An arginine at the start of a helix gives this binding site its character: it offers a binder both a positive charge and exposed backbone to hold. It belongs to the thiosulfate sulfurtransferase GlpE from Usitatibacter, a member of an enzyme family that transfers sulfur atoms between molecules. The binder is a nanobody, a single antibody domain that grips mainly through three loops, CDR1, CDR2 and CDR3. Structures and binding effects here are computed predictions, not laboratory findings.

Target: MANAPVVREIPATELKAMFDRGETFELIDVRTRAERSIAEIHGSRLLDQGSYDALTQLDHDTPLVFTCHHGERSRQAAQHFAQLGFENVSNVSDGIDGWSLSVDPGVRRY

Starting binder: QVQLQESGGGLVQAGGSLRLSCKASGIISLILDRTWYRQAPGKERELVALIDDGHTTVTVDSVKGRFTISRDNVQNTVYLEMNNLKPEDTAVYYCNAETTFSLFEYWGQGTQVTVSS

Computed backbone of the complex, before any changes:
């Protein structure tokens, strides 16, 4: 019997490993436009009205990975998409701050 | 909807100080960030400072140590304290607010700051 989908909590280092393995997924930045203008993870797309509409139309087996500054806002967004029926949903638990610290020091911290 | 009203701009001599205010009204419970931007004549608008709903603040390098952003949740107002002003700080300063997940974005009308040498 398959269990209901749950949001997986992953560190920024696992996100890096997913990129390195060539995995296919949508990386979704749930910060604000102002925050994104300071720094962003390469390959991420901002969650706004347009991208929200596009994402909700994807097949529910599409892997989605959510990120924000420290992982709390993105966990809430990930839970929302899991409730919409997405079966493969992850949250970057340490956010772009963790990405900067552990993966890419060229990404500005704030 | 949300309305943002900036105030506190004006003419000041180099080395002087100003305090800008951005009062929010309307349905403000969904607002996550308040941000100050500025735009000098002929230039693109640039971010100056940001404060989130948890009082975490960011200021850009060009104003770090001179400008401070803060908020008063009782008055629903965000402030930009600008010290040691320089002629290059001359611009229209805009308040911006964004909701959760950047679904909505709001702008004030702007307030002019002019710093004379």
């Amino acid at each position: 019997m398959a269990n209901a989908p749950v949001v997986r909590e992953i560190p920024a280092t696992e996100l890096k490993a997913m990129f390195d393995r060539g995995e296919t997924f949508e990386l979704i930045d749930v910060r604000t436009r102002a925050e994104r203008s300071i720094a962003e993870i390469h390959g991420s797309r901002l969650l706004d009205q347009g991208s929200y509409d596009a994402l909700t139309q994807l097949d529910h087996d599409t892997p989605l990975v959510f990120t924000c500054h420290h992982g709390e806002r993105s966990r809430q967004a990930a839970q929302h998409f899991a409730q919409l029926g997405f079966e493969n949903v992850s949250n970057v638990s340490d956010g772009i701050d963790g990405w900067s610290l552990s993966v890419d020091p060229g990404v500005r911290r704030y | 909807q949300v309305q943002l009203q900036e105030s506190g701009g004006g003419l000041v001599q180099a080395g002087g100080s100003l305090r800008l205010s951005c009062k929010a009204s309307g349905i403000i419970s969904l607002i996550l960030d308040r941000t100050w931007y500025r735009q000098a004549p002929g230039k693109e608008r640039e971010l100056v400072a940001l404060i989130d709903d948890g009082h975490t603040t960011v200021t850009v390098d060009s104003v770090k140590g001179r400008f401070t952003i803060s908020r008063d949740n009782v008055q629903n107002t965000v402030y930009l304290e600008m010290n040691n002003l320089k002629p290059e700080d001359t611009a229209v300063y805009y308040c911006n607010a964004e909701t959760t997940f950047s679904l909505f974005e709001y702008w004030g009308q702007g307030t002019q700051v002019t710093v004379s040498s």

Residues are numbered sequentially along each chain as shown, so binder numbers may differ from standard antibody schemes.

The arginine is target residue R33. In the starting model, E98 in the binder's CDR3 forms a salt bridge with it and hydrogen bonds to the backbone of R33 and A34. Nearby, binder residues T35, L47 and L50 pack on target A34. CDR1 residue D33 hydrogen bonds to target T32 but lies near the like-charged E35. At the other side of the site, V58 of CDR2 packs on target I38 and Y110, while framework residue D61 pairs with R108. In CDR3, F101 packs on target L47 and A77, and L103 on D48.

Each candidate below is compared with the running best, which changes only when a candidate is predicted to be better.

## Trial 1: D33S

Binding to the target is what is examined for the D33S variant, and the predicted result is parity with the running best. The starting design therefore stays in place. In CDR1, D33 hydrogen bonds to target T32 and packs on it, with the like charge of E35 close by. S33 keeps only a marginal contact with T32, and L103 also loses its packing on D48. Relief from the repulsion may roughly offset the lost contacts.

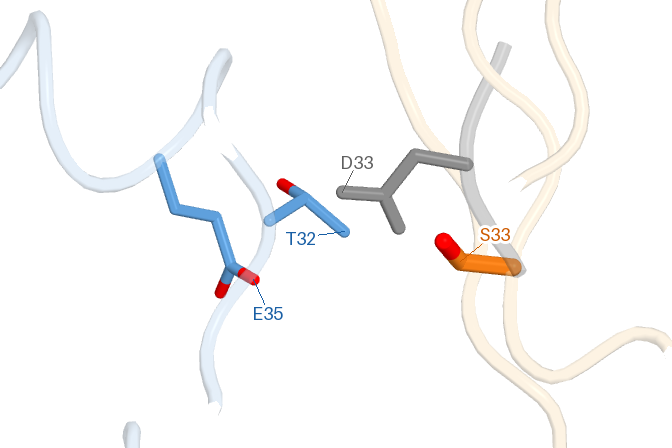
D33S beside target residues T32 and E35, with the old side chain in gray, the new one in orange and the target's residues in blue. Here and below, any dashes link polar atoms that lie close in one sampled model; the text counts only contacts that most of the models share.

## Trial 2: V58Y

Entry for V58Y, in CDR2; relative to the running best, binding is predicted to improve. The substitution is carried forward. V58 packs on target I38 and Y110; Y58 keeps both contacts and adds R108. The packing of binder L47 on A34 drops out of the model, yet the overall prediction still favors the change. A likely reason is that the larger aromatic ring covers more of this patch than valine can.

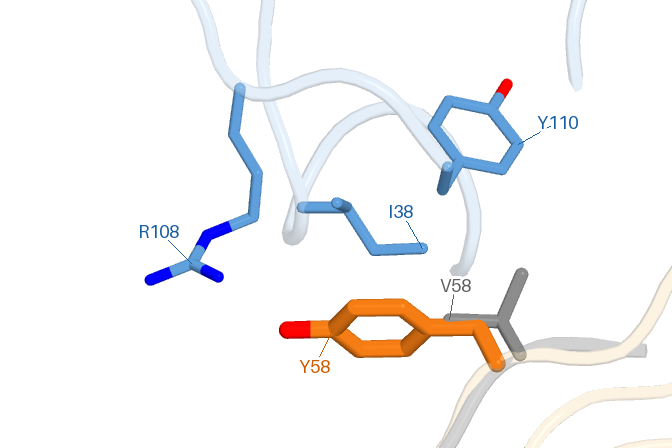
V58Y beside target residues I38, R108 and Y110.

## Trial 3: D33T

D33T improves binding, according to the prediction, and joins Y58 in the running best. T33 retains the CDR1 hydrogen bond to target T32 and the packing there, and it also packs on E35. Elsewhere, L47 again packs on A34, and T56 now packs on Y110. Threonine probably helps by removing the negative charge near E35 without giving up the hydrogen bond, which the serine candidate did not keep.

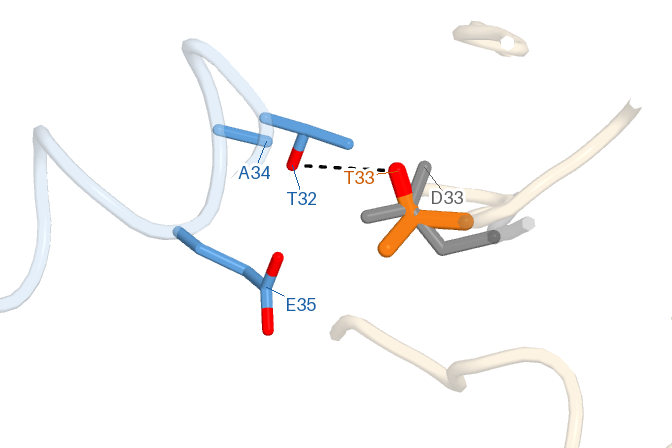
D33T beside target residues T32, A34 and E35.

## Trial 4: E98D

It seems that the E98D variant binds the target less strongly than the running best, in the model's estimate, so E98 is kept. This CDR3 position faces R33. D98 preserves the salt bridge with R33 and a hydrogen bond to its backbone, but loses the hydrogen bond to the backbone of A34 and the packing on R33. S102 gains packing on R33 while giving up its hydrogen bond to the backbone of R31. Aspartate has the same charge as glutamate but is shorter, which may explain its reduced hold.

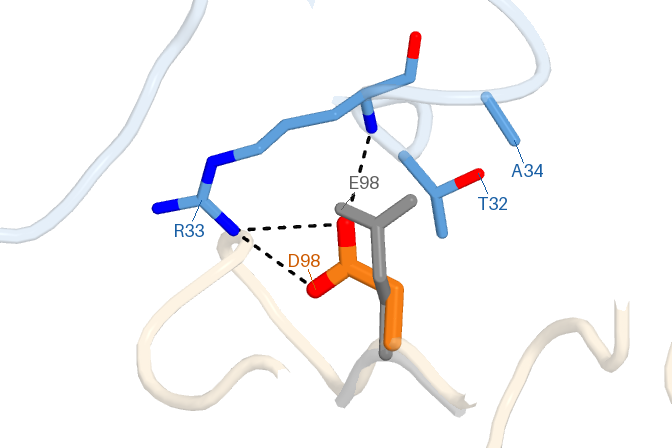
E98D beside target residues T32, R33 and A34.

## Trial 5: Y58T

The Y58T variant showed much reduced predicted binding to the target, and the running best keeps its tyrosine. In CDR2, Y58 packs on target I38, R108 and Y110. T58 still reaches I38 and Y110 but no longer R108, and neighboring T56 loses its packing on Y110. The small side chain probably leaves too much of this patch uncovered.

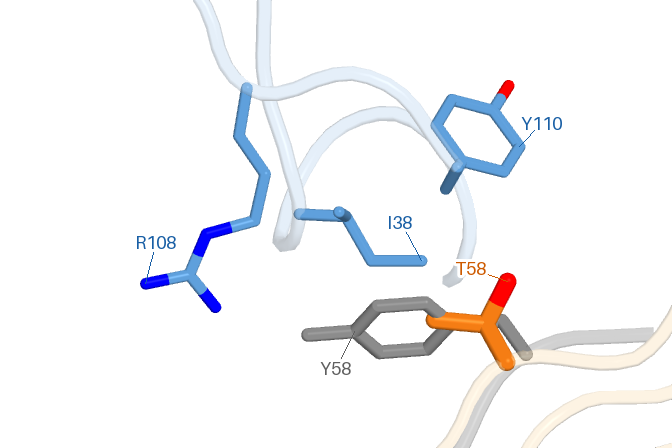
Y58T beside target residues I38, R108 and Y110.

## Trial 6: L103K

I'd call L103K neutral for binding the target, as far as the prediction goes; the running best is unchanged. L103, in CDR3, now packs on target Q49, whereas K103 makes only a slight contact with it. Replacing a greasy side chain with a charged one costs little here, which suggests that this contact contributes little to binding.

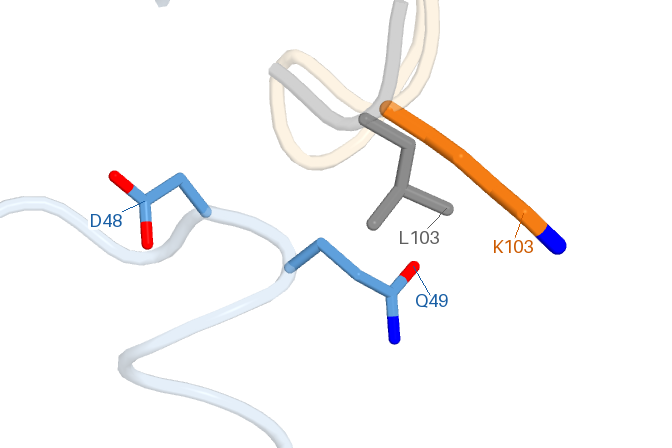
L103K beside target residues D48 and Q49.

## Trial 7: L50K

Binding to the target is what is examined for the L50K variant, and the predicted result is a large loss relative to the running best. L50 stays. This CDR2 leucine packs on target A34 and E35. For K50 the model gives no reliable placement, so its new contacts cannot be read. Putting a charged side chain where leucine packs on A34 is a plausible source of trouble, though the missing pose leaves that untested.

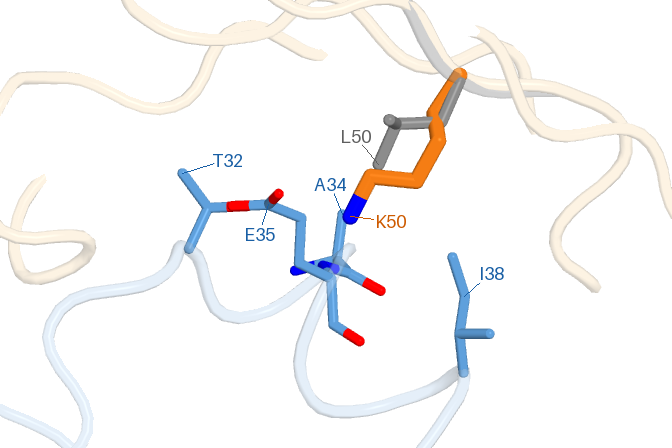
L50K laid onto the earlier design's pose, beside target residues T32, A34, E35 and I38.

## Trial 8: L103I

Entry for L103I; relative to the running best, predicted binding persists unchanged, and the running best stays as it is. The packing of this CDR3 leucine on target Q49 shrinks to a slight touch with I103. Isoleucine is as greasy as leucine but differently shaped. Since lysine is also tolerated here, the position appears to have little influence on the prediction.

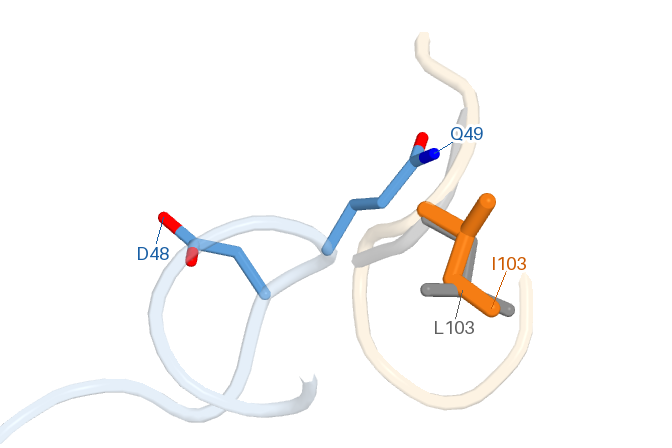
L103I beside target residues D48 and Q49.

## Trial 9: T56W

T56W strongly weakens binding, by the model's reckoning, and is not carried forward. T56, in CDR2, packs on target Y110. W56 packs on H70 instead, so the larger side chain exchanges one aromatic neighbor for another. Its bulk may not suit the space that threonine occupies beside Y110.

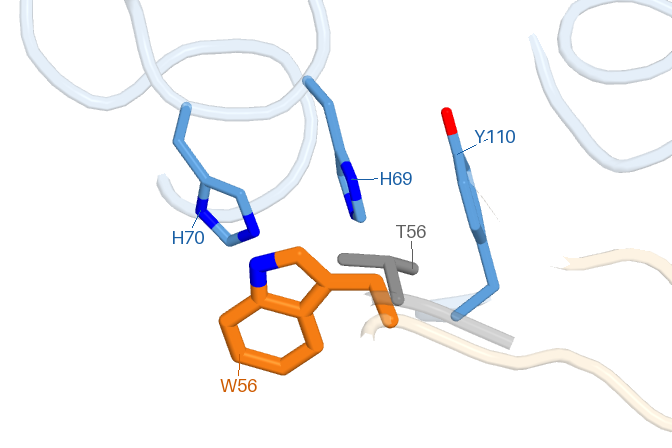
T56W beside target residues H69, H70 and Y110.

## Trial 10: T33K

It seems that the T33K variant binds the target far less strongly than the running best, according to the prediction; T33 is retained. In CDR1, T33 hydrogen bonds to target T32 and packs on T32 and E35. The model offers no dependable position for K33, so the contacts do not explain the result. An attraction between lysine and E35 might have been expected, but it cannot be judged from this model.

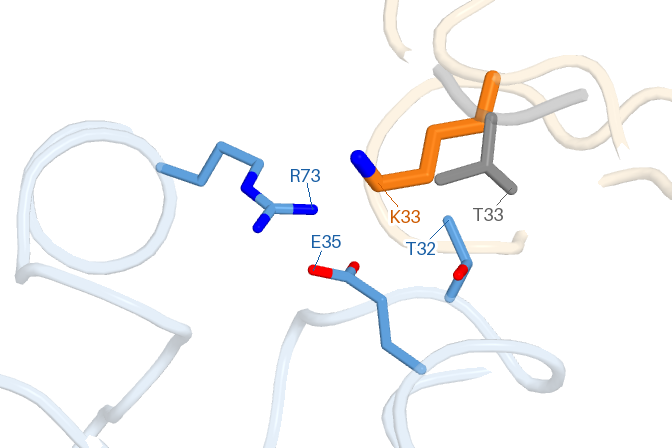
T33K beside target residues T32, E35 and R73.

## Trial 11: F101W

The F101W variant showed improved predicted binding to the target and becomes the running best, alongside T33 and Y58. In CDR3, F101 packs on target L47 and A77. W101 keeps both and extends to Y52 and H80, while S102 loses its hydrogen bond to the backbone of R31. Tryptophan's larger aromatic surface probably accounts for the wider contact and the gain.

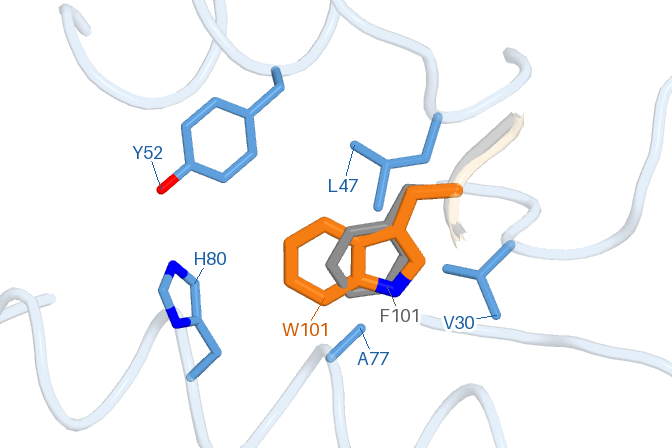
F101W beside target residues V30, L47, Y52, A77 and H80.

## Trial 12: T56R

I'd call T56R a loser for binding the target, on the model's evidence, and T56 remains. The CDR2 threonine packs on target Y110; R56 gives that up for a hydrogen bond to H70. L103 regains packing on Q49, but the overall prediction still falls. As with tryptophan at this position, a large side chain reaches H70 at the expense of Y110, and the exchange appears unfavorable.

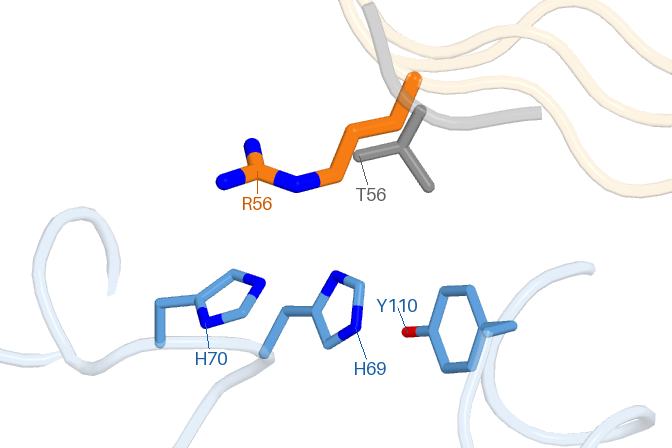
T56R beside target residues H69, H70 and Y110.

## Trial 13: S102G

Binding to the target is what is examined for the S102G variant, and the predicted result is parity with the running best, which stays in place. S102, in CDR3, has only light contacts, spread from target R31 to R33 and L46 to D48. G102 lightly touches R33, L47, D48 and Q49, and the salt bridge between E98 and R33 reappears. The serine side chain probably adds little of its own.

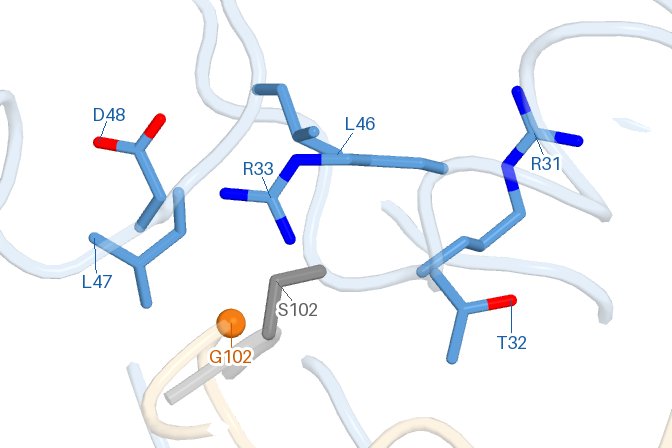
S102G beside target residues R31, T32, R33, L46, L47 and D48.

## Trial 14: Y58D

Entry for Y58D; relative to the running best, predicted binding deteriorates, and Y58 is kept. D58 still packs on target I38 and Y110 and replaces the packing on R108 with a salt bridge. However, D61 loses its own salt bridge with R108, while L103 gains packing on Q49. The new charge pairing thus replaces an old one, and the aromatic surface is lost, which may explain the decline.

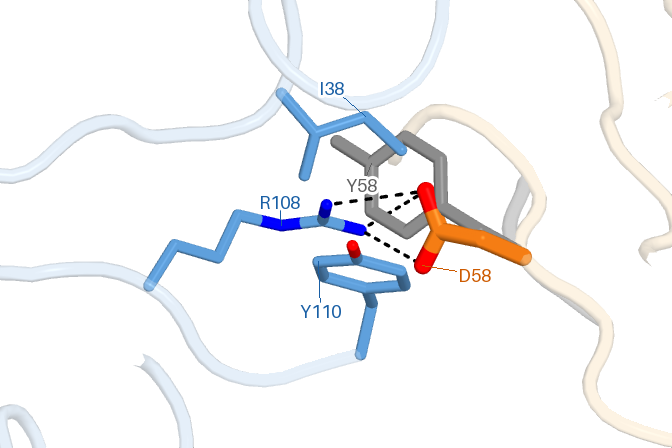
Y58D beside target residues I38, R108 and Y110.

## Trial 15: Y58M

Y58M weakens binding, the model predicts, so the tyrosine again stays. M58 packs on target I38 and Y110 but not on R108; L103 gains packing on Q49. Methionine is greasy and fairly long, yet it lacks an aromatic ring. Size and greasiness alone therefore seem insufficient in this part of CDR2.

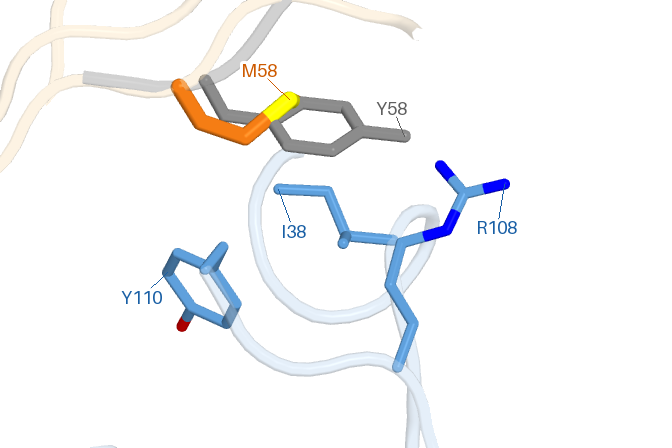
Y58M beside target residues I38, R108 and Y110.

## Trial 16: E98S

It seems that the E98S variant binds the target far less strongly than the running best, as modelled, and E98 is retained. E98 packs on target T32 and R33 and hydrogen bonds to the backbone of R33 and A34. S98 keeps only the packing on T32. L47 and T56 also lose their packing on A34 and Y110. S102 regains its hydrogen bond to the backbone of R31, and E105 forms a salt bridge with R33, but these do not rescue the prediction. Serine is probably too small, and lacks the charge, to replace glutamate.

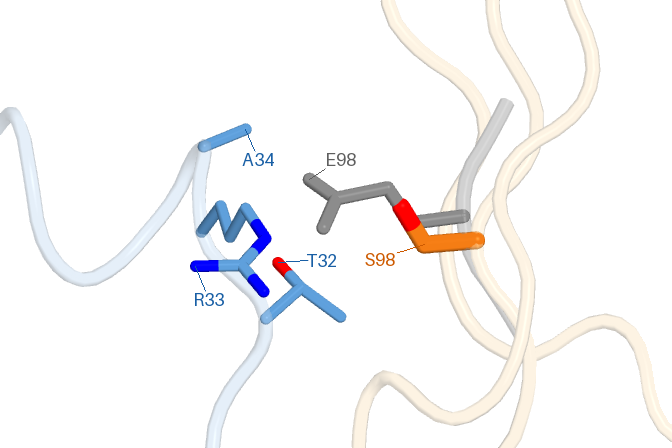
E98S beside target residues T32, R33 and A34.

## Trial 17: T99F

The T99F variant showed reduced predicted binding to the target and is set aside. T99, in CDR3, makes only a slight contact with target T32, and so does F99. Elsewhere the model even gains contacts: E98 with R33, S102 with the backbone of R31, and L103 with Q49. The listed contacts do not explain the loss.

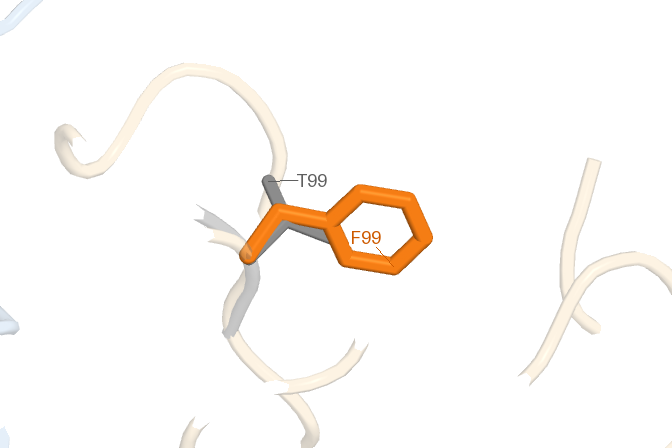
T99F, with no target residue close enough to be drawn.

## Trial 18: S102A

I'd call S102A neutral for binding the target, in prediction, and the running best does not change. In place of the light contacts of S102, A102 packs on target L46 and D48, and its backbone hydrogen bonds to R33. E98 regains its salt bridge with R33, and L103 packs on Q49. Despite these additions the prediction does not move, in keeping with the glycine result at this CDR3 position.

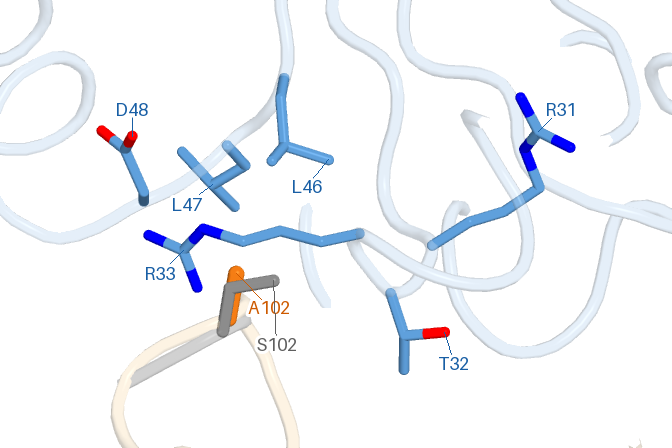
S102A beside target residues R31, T32, R33, L46, L47 and D48.

## Trial 19: T33K, with W101 present

Binding to the target is what is examined for the T33K variant, now in the background that contains W101, and the predicted result is again a large loss relative to the running best. T33 stays. This time K33 is placed: it packs on target T32 and E35 and forms a salt bridge with E35, but it loses the hydrogen bond to T32 and sits near the like-charged R73. T56 also loses its packing on Y110, despite gains at L47, E98 and L103. Repulsion from R73 may help cancel the benefit of the new salt bridge.

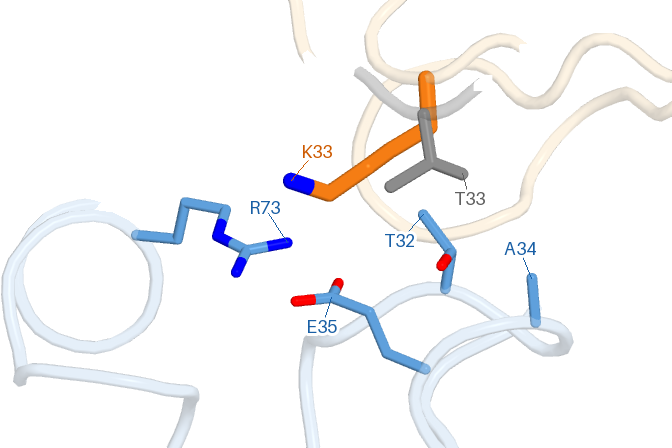
T33K beside target residues T32, A34, E35 and R73.

## The final design and what this target wants

The overall best is the candidate from trial 11, which carries D33T, V58Y and F101W. It is predicted to bind far better than the starting design, with a confidently modelled interface.

Final binder: QVQLQESGGGLVQAGGSLRLSCKASGIISLILTRTWYRQAPGKERELVALIDDGHTTYTVDSVKGRFTISRDNVQNTVYLEMNNLKPEDTAVYYCNAETTWSLFEYWGQGTQVTVSS

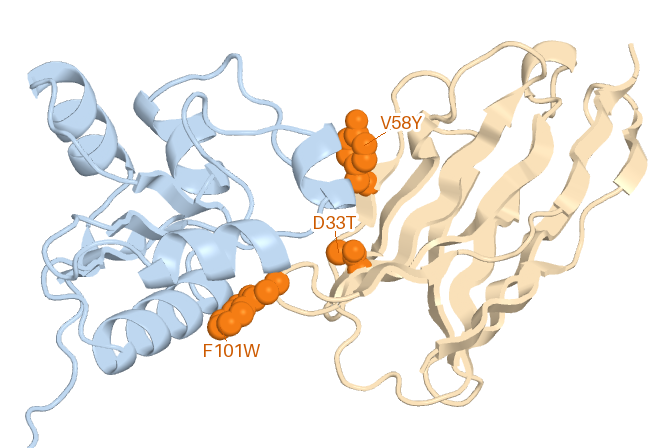
The whole final complex, with the target in pale blue, the binder in pale orange and the side chains that differ from the start as orange spheres.

The predictions favor a binder that meets the R33 region with a glutamate at position 98. Aspartate is too short to keep every contact, and serine fares much worse. Beside it, position 33 favors a small, uncharged side chain that can hydrogen bond to target T32: threonine does best, serine merely matches the original aspartate, and lysine fails in both backgrounds.

Two positions reward aromatic breadth. Tyrosine at 58 covers target I38, R108 and Y110 better than valine, threonine, aspartate or methionine, and tryptophan at 101 spreads over L47, Y52, A77 and H80. That preference is local, however. Position 56 favors threonine beside Y110, and both tryptophan and arginine are predicted to be worse there. Phenylalanine at 99 is also unfavorable, for reasons the contacts leave open.

Leucine at 50 is favored next to A34 and E35, and lysine is best avoided. T35 and L47, which pack on A34, and D61, which pairs with R108, look useful in the final model, but no substitution tests them directly. Positions 102 and 103 tolerate every change tried, so they offer freedom rather than clear gains.

The broader lesson is that adding a contact or a salt bridge is not enough. The predictions favor substitutions that extend a good contact while preserving its neighbors.